Designing a small binder for glycine cleavage system protein H

The site on this Rhodospirillales protein H poses a mixed chemical problem. Its strands and loops set greasy side chains beside charged ones and expose backbone groups that need hydrogen-bond partners. A binder has to cover the nonpolar patches while making up for the water it strips from the polar ones.

Target sequence: MVNTFDFPADRFYDAGRHMWFKEEAPGLFRVGITGLGAKTVGDLVAFMPKRVGGRAEAGRSIATVESGKWVGAVRVPFSGEVVEANEAPIDRPELINQDPFGQGWMVAILADDPDATRALLASGLAECGGP

Starting binder, 90 residues: MDEERERLRQAFLDAHRQAVDEGIDPEDSEAMIRLIVEAFRRAAGYELDLAQLERFAELIDANYEYNESPPFGGFPGFDAVLEAFREALQ

Folding the sequences together gives this model.
Amino acid sequence: MVNTFDFPADRFYDAGRHMWFKEEAPGLFRVGITGLGAKTVGDLVAFMPKRVGGRAEAGRSIATVESGKWVGAVRVPFSGEVVEANEAPIDRPELINQDPFGQGWMVAILADDPDATRALLASGLAECGGP
Amino acid sequence: MDEERERLRQAFLDAHRQAVDEGIDPEDSEAMIRLIVEAFRRAAGYELDLAQLERFAELIDANYEYNESPPFGGFPGFDAVLEAFREALQ
Repeated sequence: MVNTFDFPADRFYDAGRHMWFKEEAPGLFRVGITGLGAKTVGDLVAFMPKRVGGRAEAGRSIATVESGKWVGAVRVPFSGEVVEANEAPIDRPELINQDPFGQGWMVAILADDPDATRALLASGLAECGGP
Repeated sequence: MDEERERLRQAFLDAHRQAVDEGIDPEDSEAMIRLIVEAFRRAAGYELDLAQLERFAELIDANYEYNESPPFGGFPGFDAVLEAFREALQ
């Protein structure tokens, strides 16, 4: 993690939640926290993703992480079904700090309304860097 | 080797996993404290009386502080909770 402001161009971002969202198939969004988010939360000692088959609900947690002296929620701004959860950070939570955009991905969510989700995520990115 | 610590660590993680699956946010102190107290009670391997359980809950609540990462903040980490548990038994 050399540059906490590295924001790969191939995905959407929600700066307020420190999240990235990559659409890997129509309506299928892989999610994780950004390099800045991983730096801000500190060295992770636990990662507890939502169960496959569970619901992602807008404004609600899809994973909990433990860092140092506190436990925190990773929240998403859209609703859908969790269809995949990354098991590697369960055993090695530091992967999230080391490779937040790659091996540190958290869950994949099949969005309830892909078009609305894309519009929502695009508006968040525009707000972070827009004119 | 602290076998109790490992049992309680697993109970702590399982309770948070349960909370995630049920949509209970770490910042919901009442709901989270209830889940953690019950998880520790079940994993302890000995009985705790009501006063000990209430003291444990109060000590966890006292550790609810501003998280250094506000968007992620919520619940005290395991070491703080374990310390609260052991203090409540005294």

All structures here are computed, and so is every verdict on whether binding rises, falls or holds; nothing is measured. Each round mutates the baseline, the best design so far. Target residues are labelled as such, and the rest are the binder's.

Round 1. R9K alters a first-helix arginine that forms a salt bridge with target E66 and a hydrogen bond to the backbone of target V45. R9K versus the baseline: predicted weaker. Lysine only grazes target E66, and new contacts from F72 do not compensate. Arginine's broad guanidinium group can probably serve both partners where a single amino group cannot.

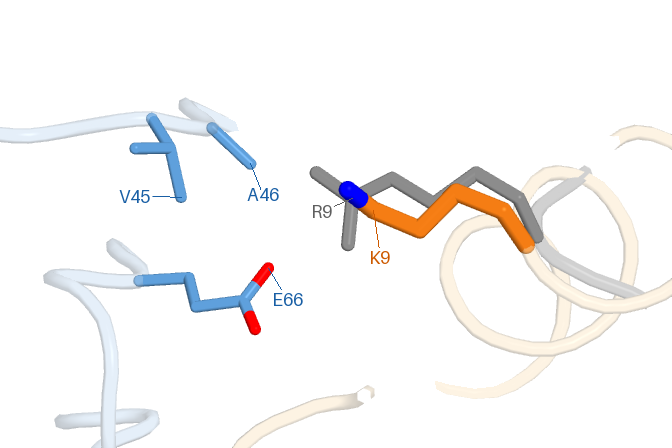
R9K near target V45, A46 and E66, with the old side chain gray, the new one orange and the target blue. The close-ups each come from a single predicted structure, whose polar contacts are dashed; the discussion ignores those that don't recur across predictions.

Round 2. G23E/S69D/F75D/P76Y changes two residues whose backbones bond to the target, G23 to target R60 and F75 to target V71. S69 has no lasting contact, and P76 brushes target K69, W70 and V71. It would seem that these mutations leave predicted affinity far lower. No reliable complex emerges, so blame cannot be assigned, though charge at F75 may disturb the pairing of binder and target strands.

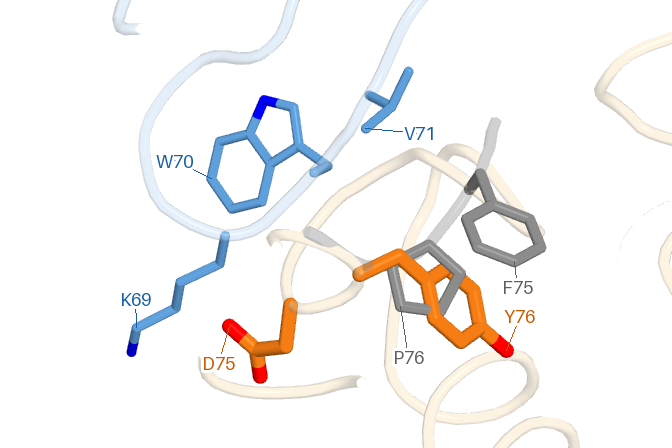
F75D and P76Y, overlaid on the baseline pose, near target K69, W70 and V71.

Round 3. R17K replaces a first-helix arginine that just reaches target M48. The computed call on R17K: better, and it becomes the baseline. Lysine donates a hydrogen bond to the backbone of target P49, which may explain the gain. Nearby, V20 trades target T64 for target S61, and D21 loses its salt bridge with target R51.

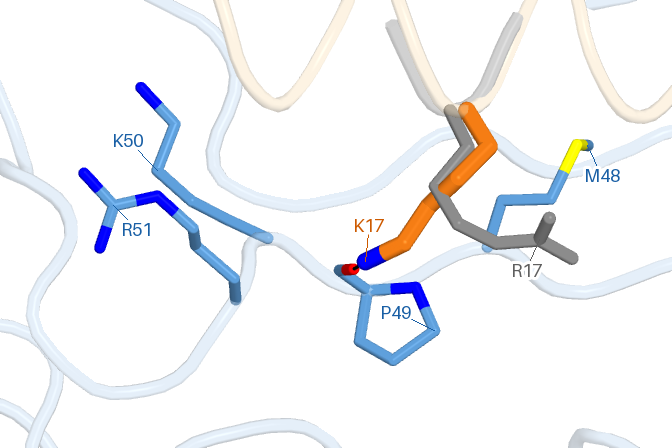
R17K near target M48, P49, K50 and R51.

Round 4. F12H/L13Y/N67Y/G77D changes F12, L13 and N67, which rest on target V71, M48 and W70 respectively, and G77, whose backbone pairs with target K69. Under these mutations, the interface is expected to become far weaker. Y13 adds contacts with target A46 and F47, and Y67 stays on target W70. However, H12 hardly reaches target V71, while D77 loses the backbone bond and sits near the like-charged target E66. Lost packing and repulsion may both contribute.

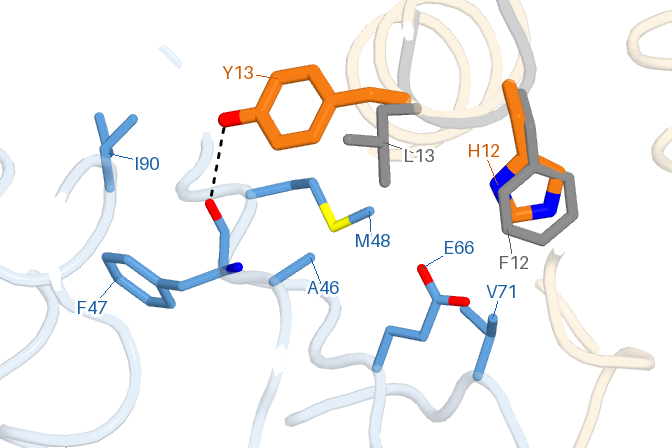
L13Y and F12H near target A46, F47, M48, E66 and V71.

Round 5. R9P/L13I/F72Y/P76E alters R9's bridge to target E66, L13's packing on target M48, the lightly touching P76, and F72, a loop residue nestled among target H18, I33, V41, W70 and G72. The set leaves a far weaker binder in prediction, with no dependable placement on the target. Proline removes the charge and tends to disrupt helices, making it a plausible but unproven culprit.

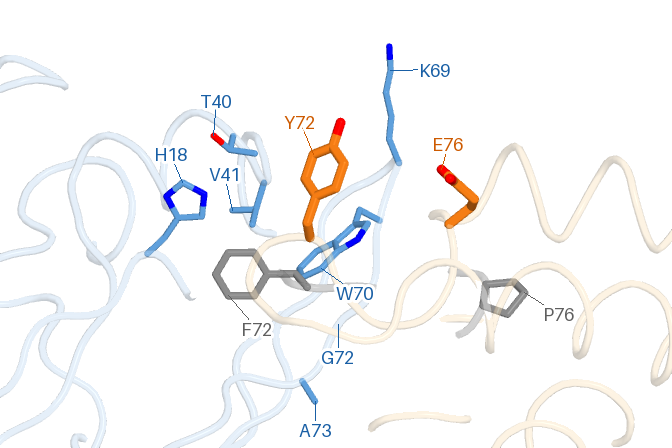
F72Y and P76E near target H18, V41, K69 and W70.

Round 6. D21N neutralizes a first-helix aspartate that lies against target R51 and hydrogen-bonds to its backbone. D21N versus the baseline: predicted equivalent, so it is not kept. Asparagine preserves both contacts, suggesting that they need no negative charge. K17's bond to target P49 disappears without evident cost.

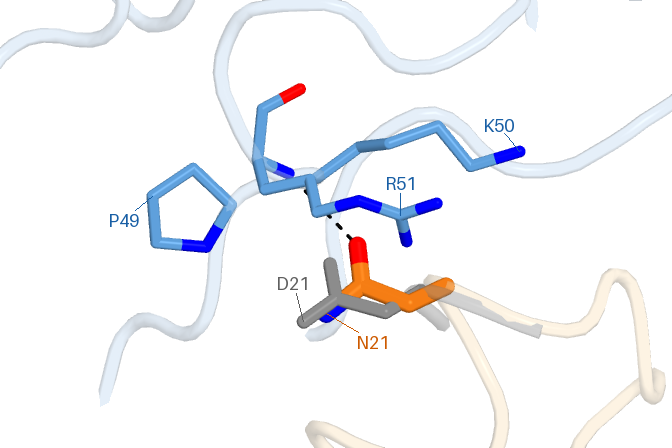
D21N near target P49, K50 and R51.

Round 7. G77L puts a side chain on the loop glycine whose backbone pairs with target K69. It would seem that G77L leaves predicted affinity far lower. The variant has no well-defined bound position. Glycine fits tight spaces and adopts backbone angles that other residues resist, and either property could matter here.

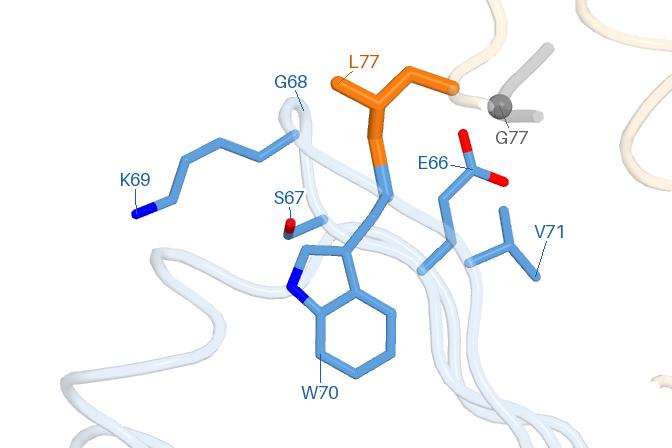
G77L near target E66, K69, W70 and V71.

Round 8. F12R/V20M/P76F/G77Q changes F12 on target V71, P76 at the fringe, G77 at target K69, and V20, which lies against target K50, S61, I62 and A63. The computed call on this set: far worse. No trustworthy complex is available to inspect. Given round 7, losing the glycine might suffice, but the effects cannot be separated.

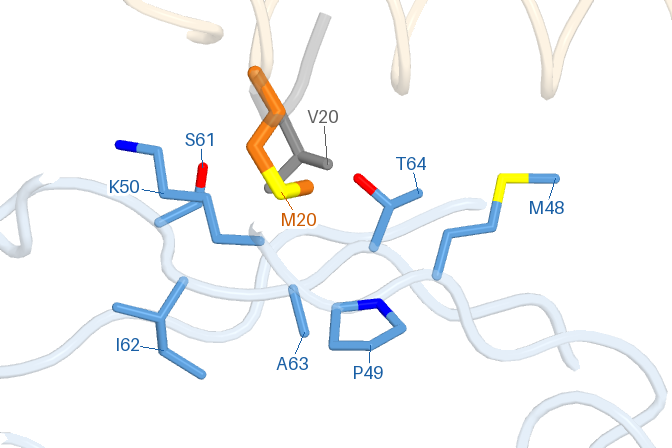
V20M near target K50, S61, I62 and A63.

Round 9. V20I adds one carbon to that same first-helix valine, which also bonds through its backbone to target K50. Under V20I, the interface is expected to become stronger, and this is the new baseline. Isoleucine keeps the same partners, so the contacts alone do not explain the gain. It probably fills the space more completely while retaining valine's branched shape.

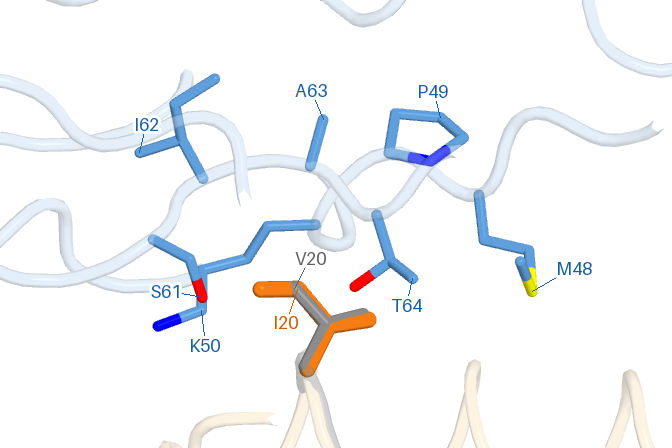
V20I near target K50, S61, I62 and A63.

Round 10. D21N returns, now beside I20, with the aspartate still packed on target R51 and bonded to its backbone. D21N leaves an equally good binder in prediction, and the baseline stands. N21 keeps those contacts and adds a bond from its own backbone to target R51. K17 moves from target P49 to M48, and G73 loses a backbone bond to target A73. The charge again looks dispensable.

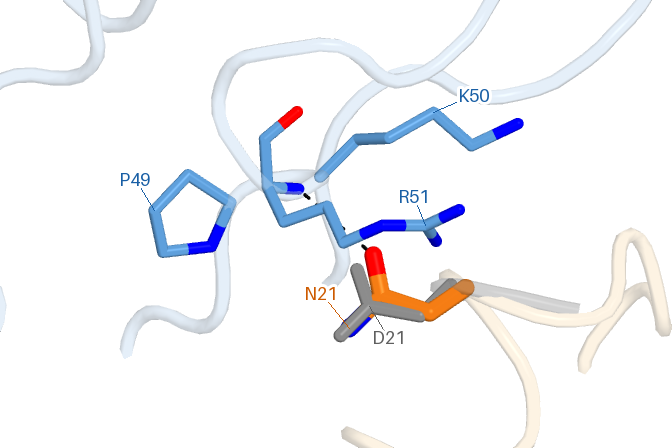
D21N near target P49, K50 and R51.

Round 11. K17R/D21N/D25E/P26V alters K17's bond to target P49, D21's hold on target R51, and two loop residues: D25, bridged to target R75, and P26, resting on target A73. This set versus the baseline: predicted stronger, and all four mutations carry forward. E25 bridges both target R60 and R75 and hydrogen-bonds to the side chain and backbone of target S61. R17 packs on target M48, N21 keeps its contacts, and V26 touches only lightly. Glutamate's extra reach is an attractive explanation, although no variant isolates it.

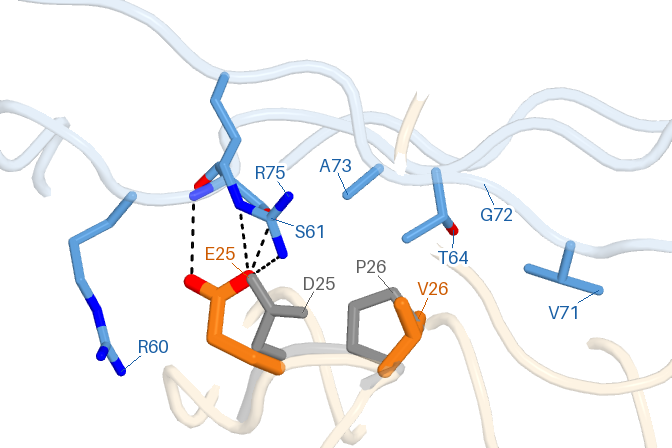
D25E and P26V near target R60, S61, A73 and R75.

Round 12. R9D/F12Q/F72Y/F78L changes R9 at target V45 and E66, F12 on target V71, F72 among target H18, I33, G37 and V41, and F78, whose backbone bonds to target E66. It would seem that this set leaves predicted affinity far lower. D9 and Q12 lose steady contact, and L78 merely packs on target E66. Y72 retains most of its neighbours and gains a backbone bond to target A73, so the first-helix losses are likelier causes.

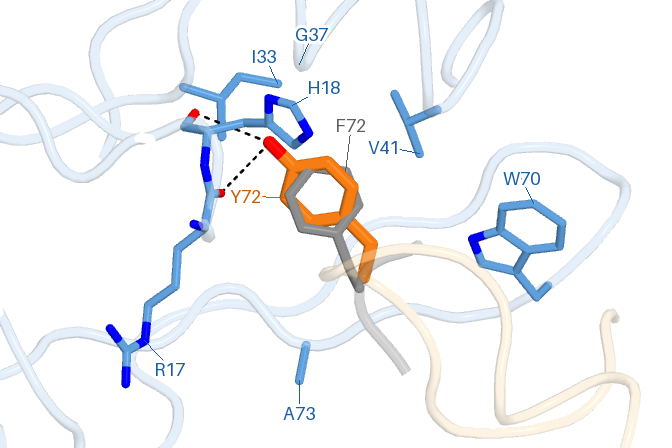
F72Y near target H18, I33, G37, V41 and A73.

Round 13. P76Y replaces the strand proline that skims target K69, W70 and V71. The computed call on P76Y: worse. Tyrosine makes no firmer contact, while F72 slips away from target H18 and G37. Proline's rigidity may help position the neighbouring loop.

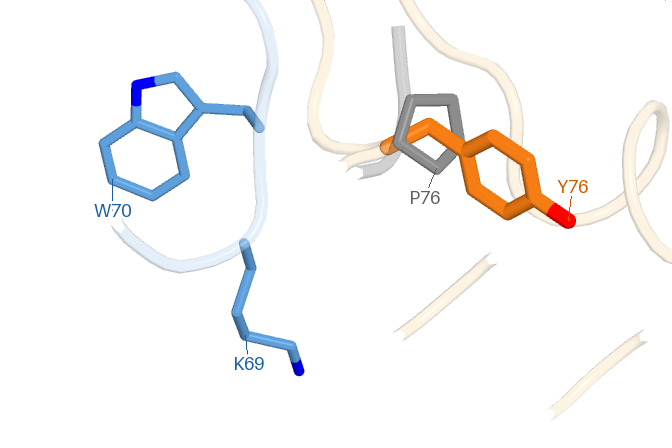
P76Y near target K69 and W70.

Round 14. H16F/V26D/Y64V/F72E alters first-helix H16, on target M48 and V71; V26, near target T64, V71 and A73; Y64, grazing target W70; and F72 in its largely nonpolar niche. Under these mutations, the interface is expected to become weaker. F16 adds target T64, and both D26 and E72 bridge to target R75, but the packing at position 72 is gone. Exposed salt bridges may be poor compensation for a buried ring.

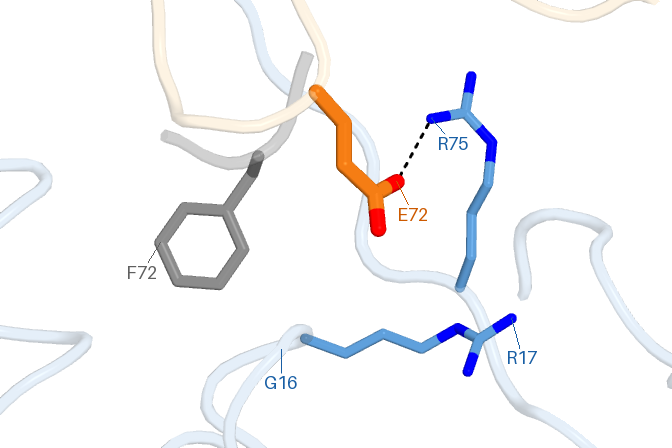
F72E, with the old binder overlaid on the new pose, near target G16, R17 and R75.

Round 15. I20K/N67S/P70R/P76F changes I20, seated against target K50 and S61 to A63, the lightly touching P76, and two loop residues without stable contacts. The set leaves a far weaker binder in prediction, and no convincing complex forms. Lysine would put positive charge into a snug spot beside target K50, though losing two prolines could also matter.

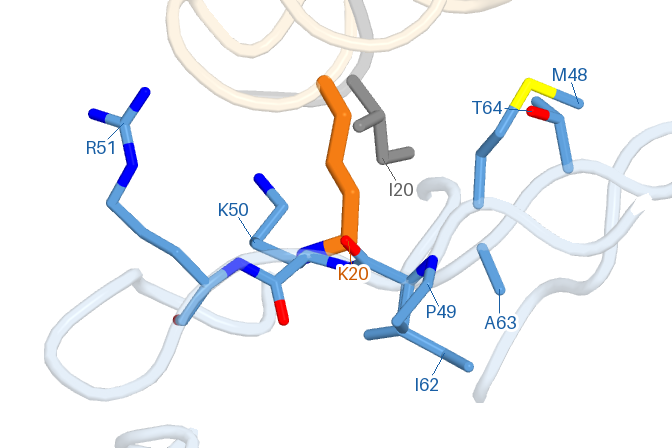
I20K, overlaid on the baseline pose, near target K50, I62 and A63.

Round 16. N67M replaces a loop asparagine that has no persistent contact in this baseline. N67M versus the baseline: predicted equivalent, and it is dropped. Methionine settles against target W70, but perhaps buries too little surface to pay for ordering its flexible side chain.

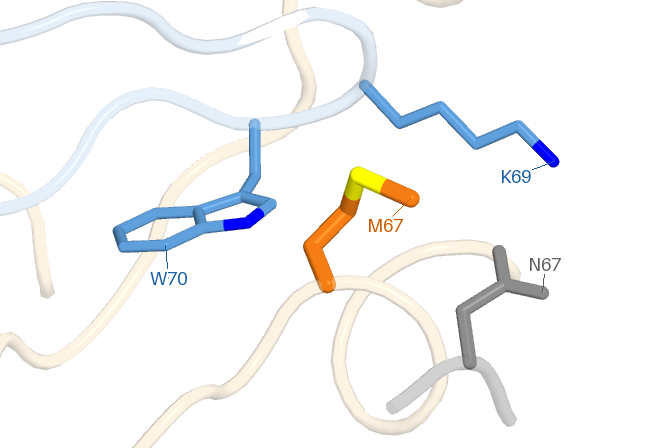
N67M, with the old binder overlaid on the new pose, near target K69 and W70.

Round 17. F12R alone replaces the first-helix ring that covers target V71. It would seem that F12R leaves predicted affinity far lower. R12 bridges to target E66, while R9 loses both that partner and target V45, and F72 loses target I33. The new arginine appears to displace an existing interaction while giving up hydrophobic packing.

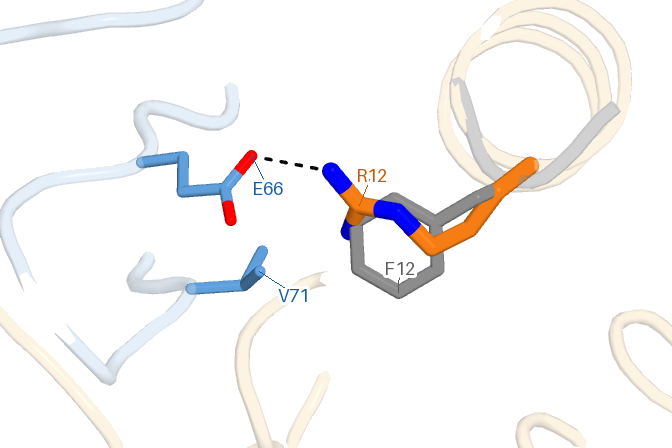
F12R near target E66 and V71.

Round 18. R9N/I20Y/E25Y/F75I changes R9 at target V45 and E66, I20 against target K50 to one side and A63 to the other, E25 at target R60, S61 and R75, and F75, paired with target V71. The computed call on this set: far worse. With no credible bound arrangement, lost salt bridges and crowding at position 20 remain guesses.

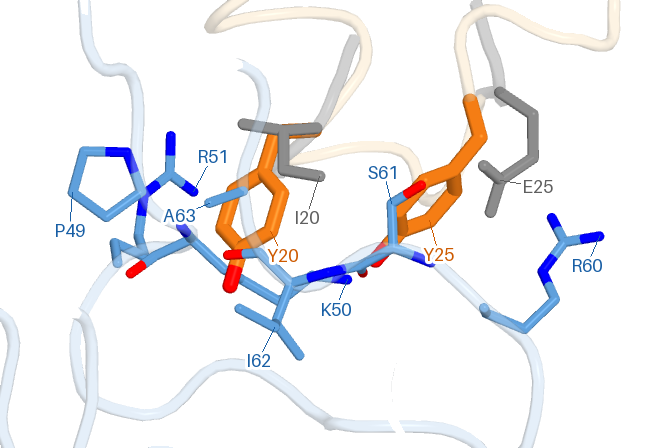
I20Y and E25Y, overlaid on the baseline pose, near target K50, R60, S61 and A63.

Round 19. P70F replaces a loop proline that makes no regular contact with the target. Under P70F, the interface is expected to become neither stronger nor weaker, so the baseline stays. The ring packs on target V41, W70 and G72. Added loop flexibility might offset that packing, but the contacts do not settle it.

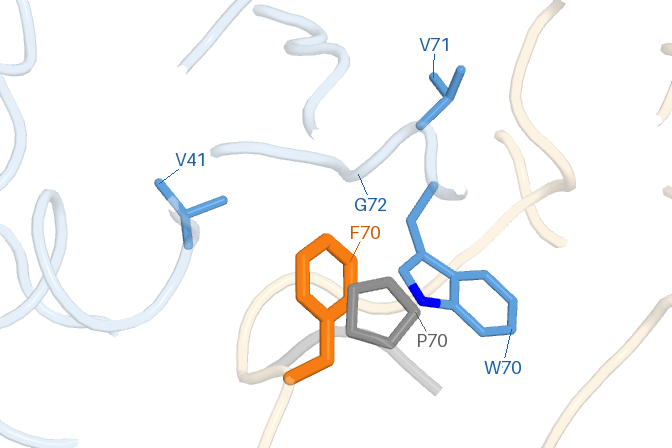
P70F near target V41, W70 and G72.

The best design overall comes from round 11 and is predicted to bind far better than the start. It carries V20I/D21N/D25E/P26V, with position 17 back at arginine, and its complex is modelled with confidence.

Final binder: MDEERERLRQAFLDAHRQAINEGIEVEDSEAMIRLIVEAFRRAAGYELDLAQLERFAELIDANYEYNESPPFGGFPGFDAVLEAFREALQ

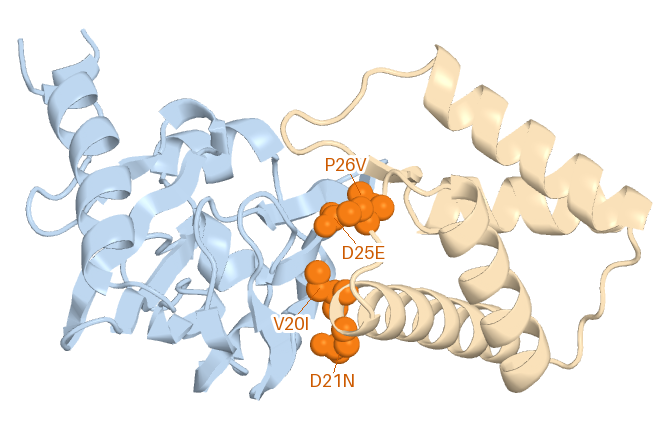
The final complex, with the target pale blue, the binder pale orange and side chains that differ from the start as orange spheres.

The predictions favor a first helix that lays nonpolar surface on the target: F12 on target V71, L13 and H16 on target M48, and isoleucine rather than valine at position 20, against target K50 and S61 to A63. They favor keeping F72 among target H18, I33, G37 and V41, though it is never mutated alone. The backbones of F75 and G77 pair with target V71 and K69, an arrangement apparently best served by keeping P76 and G77.

Charge is favored in particular places: arginine at position 9 for target E66 and V45 and, less certainly, glutamate at 25 for target R60, S61 and R75. Position 21 accepts aspartate or asparagine. The predictions argue against trading an aromatic anchor for a salt bridge or putting bulk at 76 or 77, and extra packing on target W70 from 67 or 70 brings no computed benefit.